# Designing a minibinder against an ArsR/SmtB family transcription factor

The target was a metalloregulator ArsR/SmtB family transcription factor from Chromatiales.

Target sequence: MDLESHPFFHALSDPTRIRCLALLHAHGDLCVCDLTRALDQSQPKISRHLALLRDVGVVQARREGVWMHYHVNRELPAWAKGVLDVALPAFSATPQGRADQLAWADKAERCSPGEVND

Starting binder sequence: SDDDDNDAEARRMIKRILKPILRVLEKKARQGNDEYREILKDLKQVLREFEADDDDDDDDDDDDD

Backbone model:
């Protein structure tokens, strides 16, 4: 419940985690595979960063079938939500952030929900 | 340990994104909210840690000055 601000800012202090958060912030609940495809990163790396964000309390995870989905923690204290509402749109306006949003929009293939394993 | 280019350019990008947060937190701290003063201190500390990678001598805090 009480999110500590020092770990919170450290969680934001990684380019891969910022890129994940920016897509989650803009698009809501995303599957791990959607993030790995949009960011062109390996699934183990993305999953490790998302787990760190979850452990700090920045994102929440849920299971849908065989897939893990993540979203920005809806119970963030007002100060933390305010930080994300400023930082993540600012990142999405950078060249890397714009490229990530375009890669997300260009992907025609999404993770298929279902009972199929990766 | 894996990516030196990622460290330097990532730090600059992260500072650029986090610096606007300073203004927001400073405004809220001026409204008398002590919680925001502590949050602001923590953000400033994180930003200083990125700069401290450039050789911060821990032995001499303010004694020389």
């Amino acid at each position: 419940m009480d999110l500590e601000s020092h770990p919170f800012f450290h969680a934001l202090s990684d380019p891969t985690r910022i890129r994940c958060l920016a897509l989650l912030h803009a698009h809501g609940d995303l599957c791990v595979c959607d993030l790995t495809r949009a960011l062109d990163q390996s699934q183990p790396k993305i999953s490790r960063h998302l787990a760190l964000l979850r452990d700090v309390g920045v994102v929440q995870a849920r299971r849908e079938g065989v897939w893990m989905h993540y979203h920005v923690n809806r119970e963030l204290p007002a100060w933390a939500k305010g930080v994300l509402d400023v930082a993540l749109p600012a990142f999405s306006a950078t060249p890397q952030g714009r490229a990530d949003q375009l890669a997300w929009a260009d992907k025609a293939e999404r993770c298929s929900p279902g009972e199929v394993n990766d | 340990s894996d990516d030196d280019d990622n460290d330097a350019e990532a730090r600059r990008m992260i500072k650029r994104i986090l610096k606007p947060i300073l203004r927001v937190l400073e405004k809220k701290a001026r409204q008398g909210n002590d919680e925001y003063r502590e949050i602001l201190k923590d953000l400033k500390q994180v930003l200083r840690e990125f700069e401290a990678d450039d050789d911060d001598d821990d032995d001499d805090d303010d004694d020389d000055d």

All structures and binding changes here came from a computational model that scored predicted interfaces, and none was measured.

## Round 1: Tyr36Met

Tyr36Met was inferior by the score to the starting design, which remained the template, meaning the best design so far. In the binder's second helix, both tyrosine and methionine lay against the target's Trp79. A flexible methionine probably made a poorer partner for the flat indole than a rigid ring did.

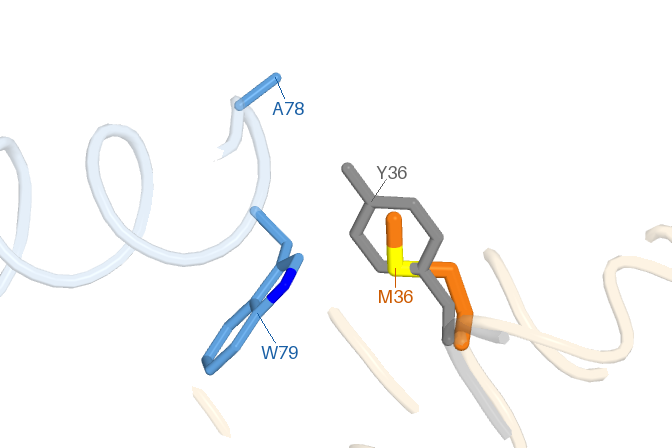
Tyr36Met beside target Ala78 and Trp79, with the old side chain gray, the new one orange and the target's residues blue. Throughout, dashed lines are the polar contacts of just the one model drawn; the text counts only contacts that most of the models share.

## Round 2: Ile21Trp + Tyr36Phe

Ile21Trp + Tyr36Phe was predicted to destabilize the complex and was dropped. In the first helix, Ile21 had nestled against target Val83, Val86 and Ala87; tryptophan kept the valines but traded Ala87 for Gly82. Phe36 still met target Trp79, while binder Met13 lost target Pro15. Either the added bulk or the missing hydroxyl could have been responsible.

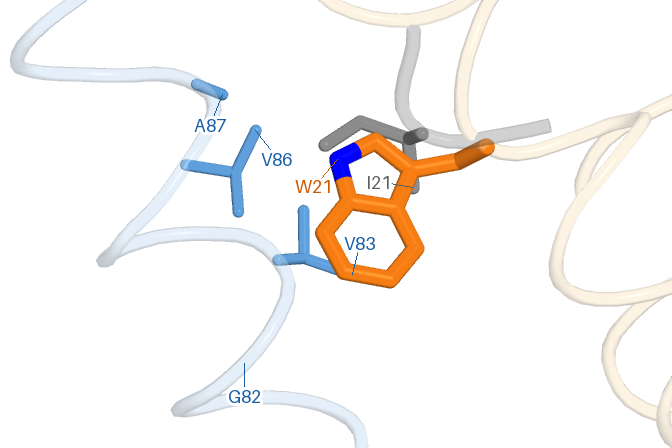
Ile21Trp with target Gly82, Val83, Val86 and Ala87.

## Round 3: Ile14Ala + Asp42Glu

With Ile14Ala + Asp42Glu, the design was inferior by the score, so the template stayed. Ile14 had rested on target Ser13 and Asp14, and Asp42 had hydrogen-bonded to target Ser5 and the His6 backbone. The variant could not be placed reliably, leaving it unclear whether the smaller hydrophobe or the longer acid mattered more.

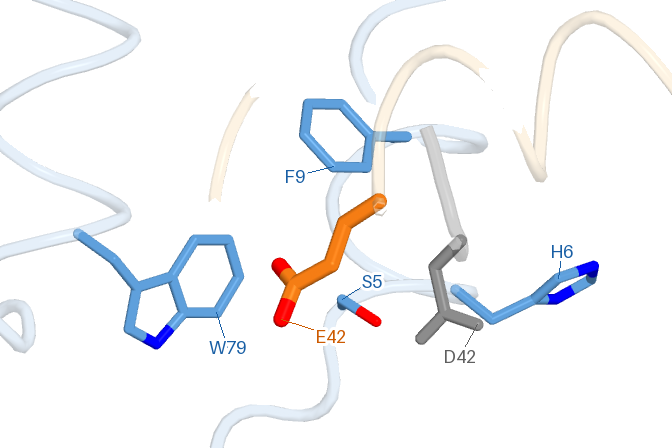
Asp42Glu near target Ser5, His6, Phe9 and Trp79.

## Round 4: Ala10Ile

Ala10Ile was predicted to stabilize the complex and became the template. Alanine, in the first helix, had reached only target Pro15, whereas isoleucine also reached Phe91 and Gln96, apparently filling spare room with nonpolar surface. Binder Asn6 gained a hydrogen bond to target Gln96, and binder Asp7 and Arg11 settled against Pro15, although binder Met13 lost Pro15 and Phe91.

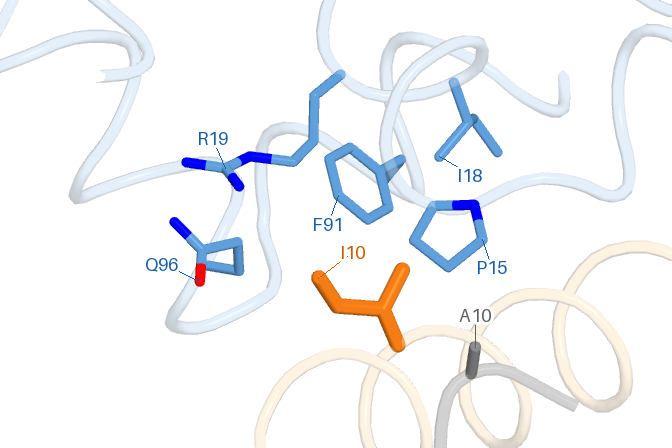
Ala10Ile among target Pro15, Ile18, Arg19, Phe91 and Gln96.

## Round 5: Leu25Lys + Ile39Met

Leu25Lys + Ile39Met proved far inferior by the score and was discarded. Leu25 had only grazed target Phe9, while Ile39 had fitted against target Ser5, Phe9 and Trp79. No dependable arrangement emerged for the variant. A charge near this aromatic patch or the loss of a branched side chain could each have been costly.

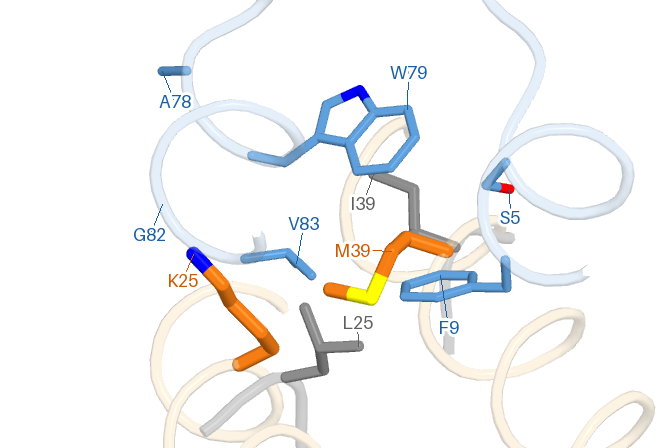
Leu25Lys and Ile39Met with target Ser5, Phe9, Trp79 and Val83.

## Round 6: Asp7Asn + Leu40Gly

The pair Asp7Asn + Leu40Gly was superior by the score, and both swaps were carried forward. Asn7 leaned on target Pro15 as the aspartate had, and position 40 made no lasting contact with the target before or after. A neutral amide may have suited the proline ring better than a charge, but the contacts did not explain the gain or assign it to either swap.

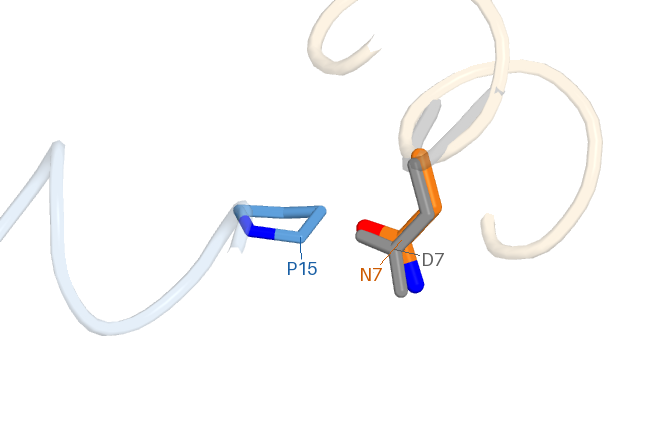
Asp7Asn next to target Pro15.

## Round 7: Leu43Ile

The model predicted that Leu43Ile would destabilize the complex, and leucine was kept. Leu43, in the second helix, had pressed against target Phe9, which isoleucine merely brushed. Binder Ile39 lost Phe9 too, and new contacts from binder Met13, Leu18 and Leu22 did not compensate. The two isomers branch at different carbons, so shape seemed to matter as well as hydrophobicity.

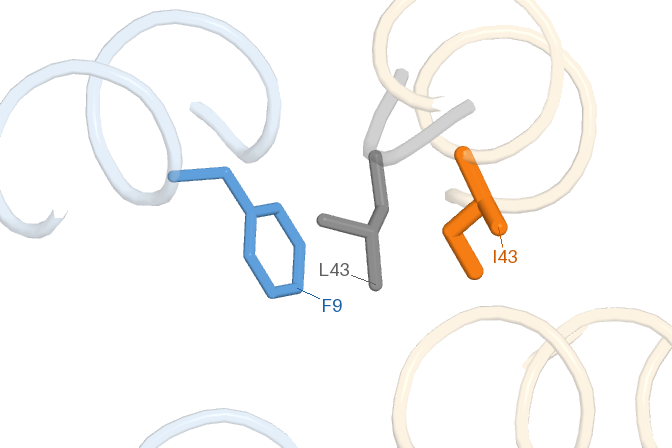
Leu43Ile beside target Phe9.

## Round 8: Val46Asp

Val46Asp was predicted to destabilize the complex severely and was rejected. Valine had sat against target His6 and Phe9, whereas aspartate only skimmed those residues and His10. Binder Asp42 also lost its hydrogen bond to the His6 backbone. A carboxylate is costly to strip of water and probably could not replace a snug nonpolar contact.

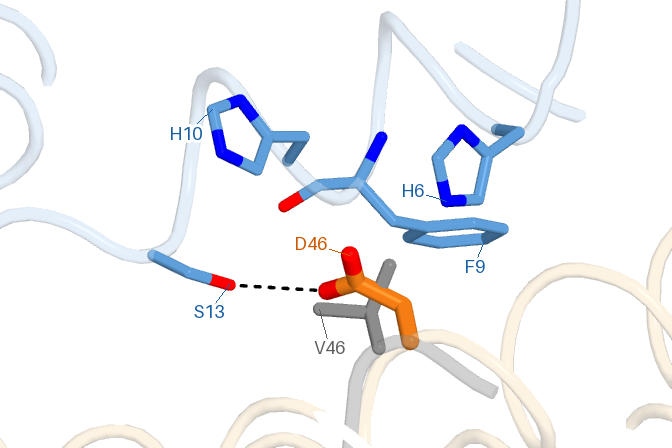
Val46Asp with target His6, Phe9, His10 and Ser13.

## Round 9: Glu35Asp

Glu35Asp left the design about level by the score, and the template was unchanged. Glu35, in the second helix, had made only glancing contact with target Trp79, and the shorter aspartate made none that persisted. The charge was preserved, and that marginal contact apparently contributed little.

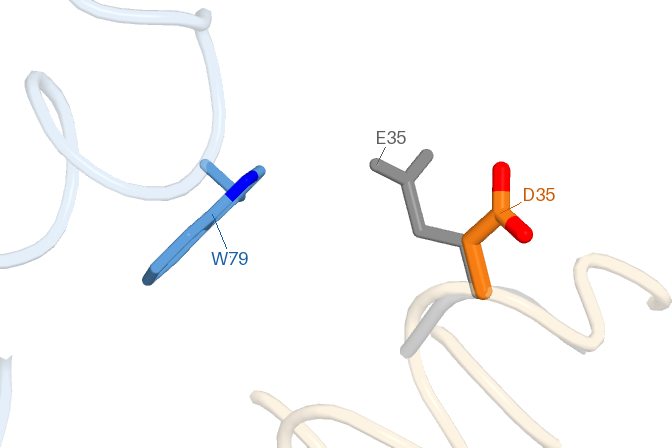
Glu35Asp near target Trp79.

## Round 10: Val46Tyr

By the score, Val46Tyr was inferior, so valine remained. Tyrosine spread over target His6, Phe9, His10 and Ser13 and hydrogen-bonded to His10. However, binder Asp42 lost its bond to the His6 backbone, and binder Gln45 lost contact with His6. The large ring may have gained its own contacts by unsettling those of its neighbors.

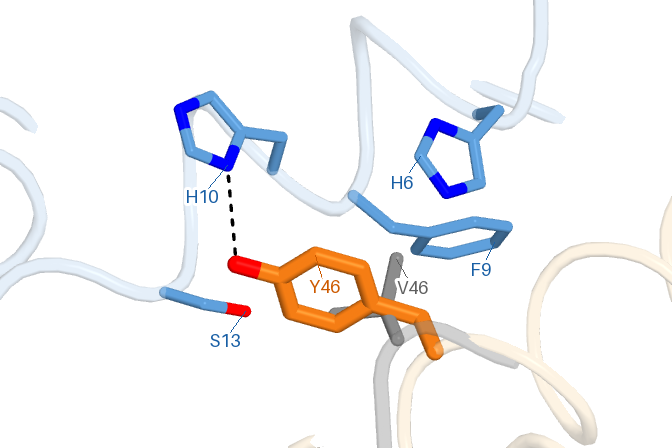
Val46Tyr against target His6, Phe9, His10 and Ser13.

## Round 11: Ile39Ser

Predicted to destabilize the complex, Ile39Ser was set aside. Serine still met target Phe9 and Trp79 but no longer reached Ser5, and binder Glu35 came to rest against Trp79. A small polar side chain probably covered the aromatic rings less well than isoleucine had.

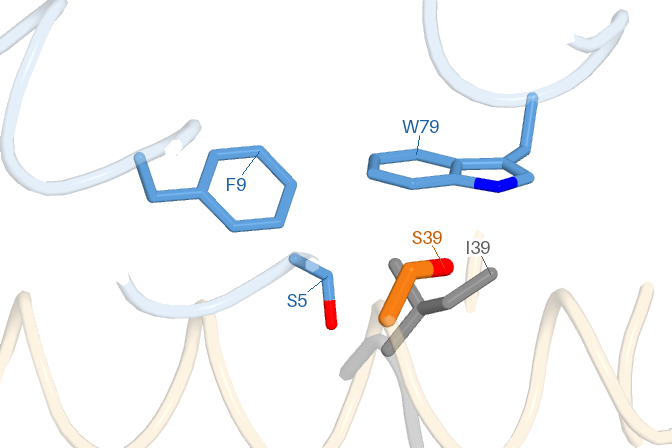
Ile39Ser with target Ser5, Phe9 and Trp79.

## Round 12: Phe50Ile

Phe50Ile came out superior by the score and entered the template. Both side chains lay against target Ser13 from the second helix, but with isoleucine, binder Glu49 regained a hydrogen bond to target His6 that the starting design had made. The smaller side chain may have let this part of the helix sit more comfortably.

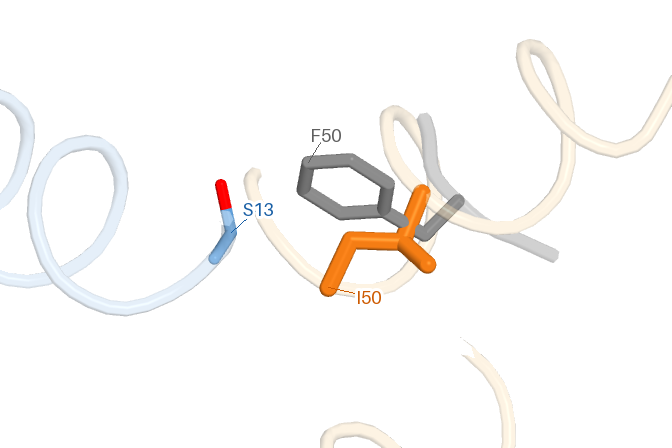
Phe50Ile beside target Ser13.

## Round 13: Ile39Asp + Leu43Phe

Together, Ile39Asp + Leu43Phe were predicted to destabilize the complex greatly, and neither was kept. Asp39 made no lasting target contact, while Phe43 took over isoleucine's former partners, target Ser5, Phe9 and Trp79. Binder Asp42 lost its hydrogen bonds to Ser5 and the His6 backbone, though binder Leu18 and Leu22 gained Phe9. The charge, the larger ring or both may have displaced the second helix.

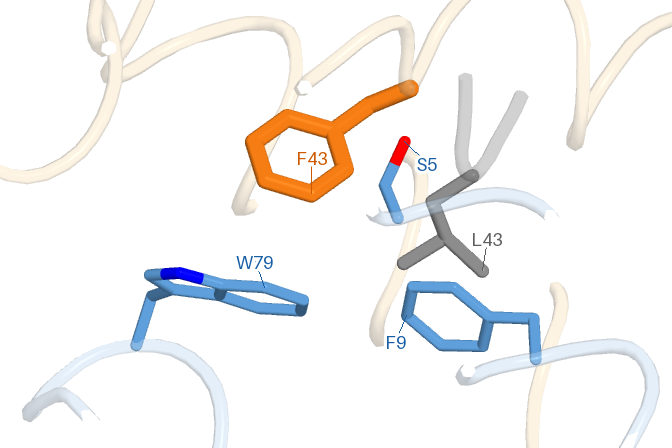
Leu43Phe with target Ser5, Phe9 and Trp79, the old binder laid onto the new pose.

## Round 14: Asp3Glu + Asn6Arg

Asp3Glu + Asn6Arg was predicted to stabilize the complex, and the pair joined the template. At the start of the first helix, Asp3 had made no persistent target contact, but the longer glutamate formed a salt bridge with target Lys45. Arg6 lay against target Gln96 in place of asparagine's hydrogen bond and brought its positive charge close to target Arg19. The salt bridge may have outweighed that repulsion, although neither swap was tested alone.

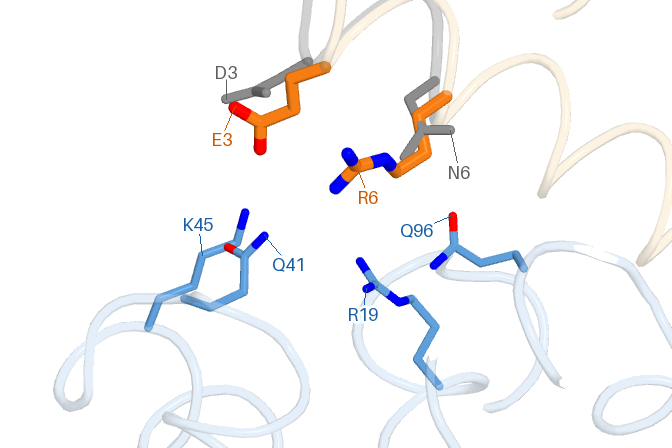
Asp3Glu and Asn6Arg with target Arg19, Gln41, Lys45 and Gln96.

## Round 15: Leu43Ala + Asp53Glu

The score placed Leu43Ala + Asp53Glu far below the template, which was retained. Ala43 lost target Phe9, and position 53 had no lasting target contact as either acid. Binder Ile39, Val46 and Ile50 lost target Phe9, His10 and Ser13, respectively, while binder Leu22 and Leu25 gained Phe9. The pattern suggested a shift of the second helix.

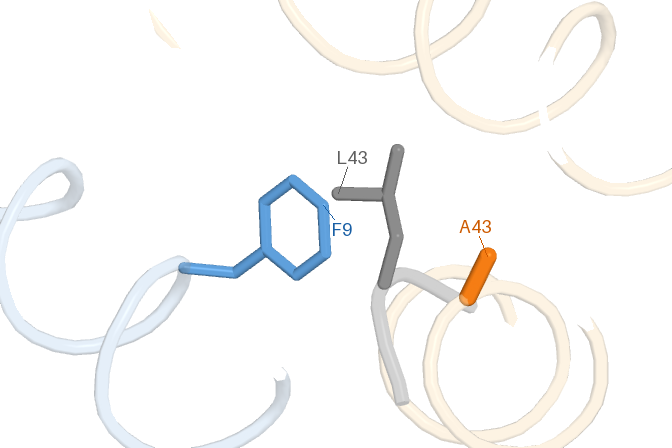
Leu43Ala beside target Phe9.

## Round 16: Lys41Val + Leu43Ala

For Lys41Val + Leu43Ala, the prediction was a strongly destabilized complex, and the template stood. Neither lysine nor valine at position 41 engaged the target steadily, and Ala43 again fell short of target Phe9. The shared alanine was the likelier cause, though it had not been isolated.

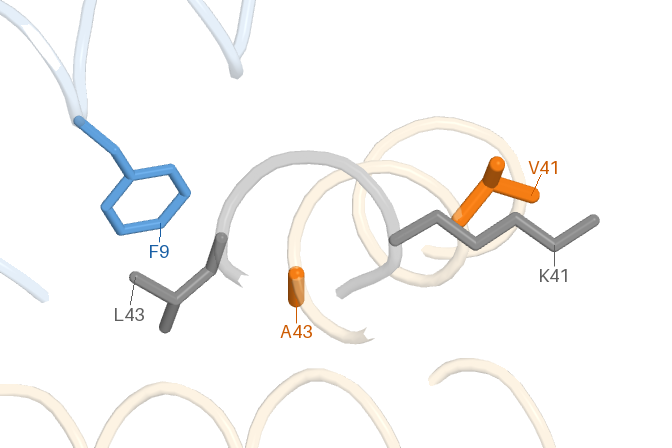
Lys41Val and Leu43Ala with target Phe9.

## Round 17: Leu43Ala

Leu43Ala alone was far inferior by the score and was not adopted. Contact with target Phe9 disappeared, and binder Ile39, Val46 and Ile50 lost the same partners as in round 15. Binder Leu22 and Leu25 again met Phe9 without making up the loss. This swap was thus sufficient for a large penalty, probably because a methyl group could not fill leucine's space.

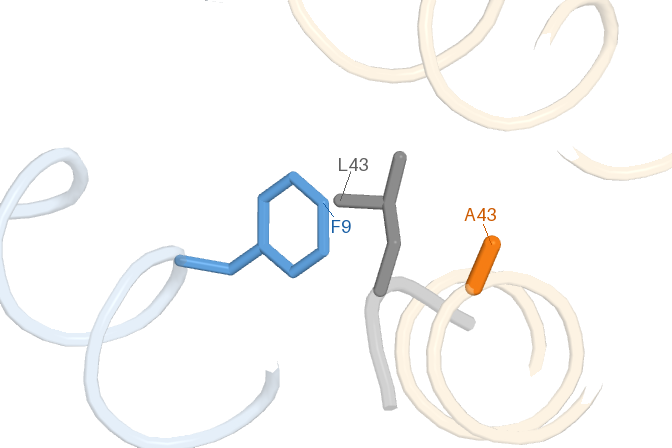
Leu43Ala next to target Phe9.

## Round 18: Ile21Val + Leu43Ala

Combining Ile21Val + Leu43Ala was predicted to destabilize the complex sharply, so both were dropped. Val21 kept target Val83 and Val86 but lost Ala87. Ala43 did touch target Phe9 here, suggesting that touching the ring was no substitute for leucine's bulk. Any separate cost of valine could not be discerned.

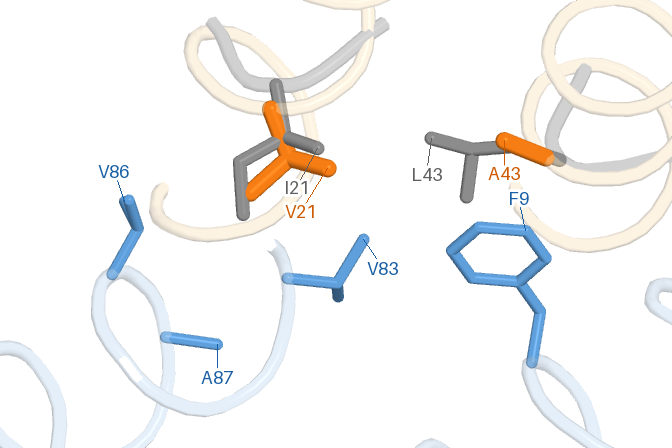
Ile21Val and Leu43Ala with target Phe9, Val83, Val86 and Ala87.

## Round 19: Asp42Gln + Leu43Ala

Asp42Gln + Leu43Ala was far inferior by the score, leaving the template as it was. Gln42 hydrogen-bonded to target Glu4 and Ser5 and to the backbone of Ser5 and His6. Ala43, however, only grazed Ser5, and binder Ile39 lost both Ser5 and Phe9. The added polar bonds apparently could not offset the missing nonpolar fit.

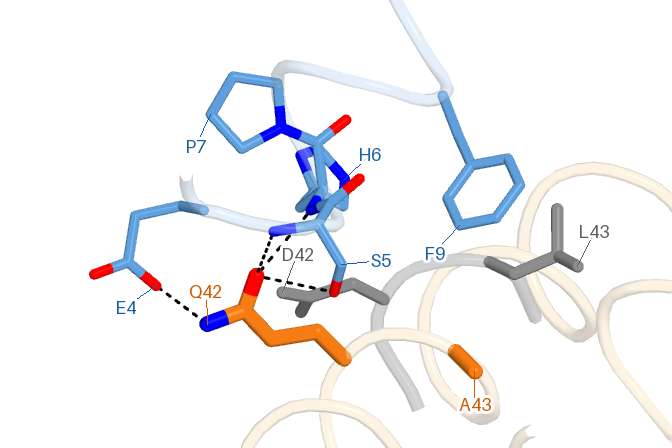
Asp42Gln and Leu43Ala with target Glu4, Ser5, His6, Pro7 and Phe9.

## The best design and what the target wants

The best design came from round 14 and carried Asp3Glu + Asn6Arg + Asp7Asn + Ala10Ile + Leu40Gly + Phe50Ile. It was far superior to the start by the score, and its interface was predicted with confidence.

Final binder sequence: SDEDDRNAEIRRMIKRILKPILRVLEKKARQGNDEYREIGKDLKQVLREIEADDDDDDDDDDDDD

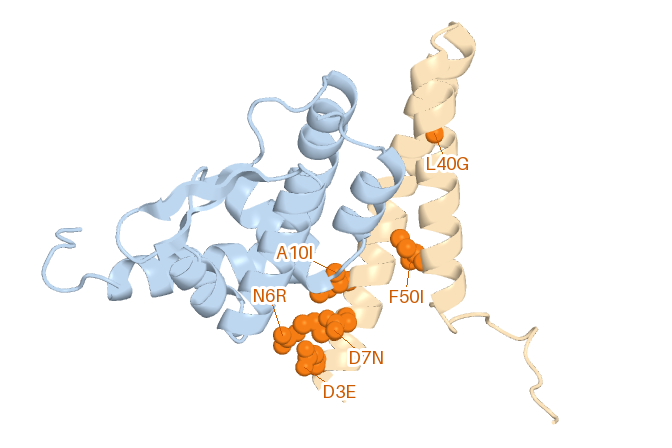
The whole final complex, with the target pale blue, the binder pale orange and the side chains that differ from the start shown as orange spheres.

On the binder's second helix, the predictions favored well-fitted aliphatic side chains around target Phe9: Leu43 most clearly, with Ile39 and Val46 on either side. They also favored tyrosine at 36 against target Trp79, and isoleucine over phenylalanine at 50 against target Ser13. Binder Asp42 and Glu49 supplied hydrogen bonds around target Ser5 and His6.

On the first helix, the predictions favored isoleucine at 10, filling the space by target Pro15, Phe91 and Gln96. Binder Ile14, Ile17 and Ile21 continued this nonpolar face, though their individual contributions were not isolated. Glu3, paired with target Lys45, was favored only together with Arg6, and Asn7 only together with Gly40.

The predictions argued against shortening or rebranching Leu43, placing serine at 39, putting an acid or a bulky ring at 46, and replacing Tyr36 with methionine. Additional hydrogen bonds did not rescue designs that disturbed the fit around target His6 and Phe9.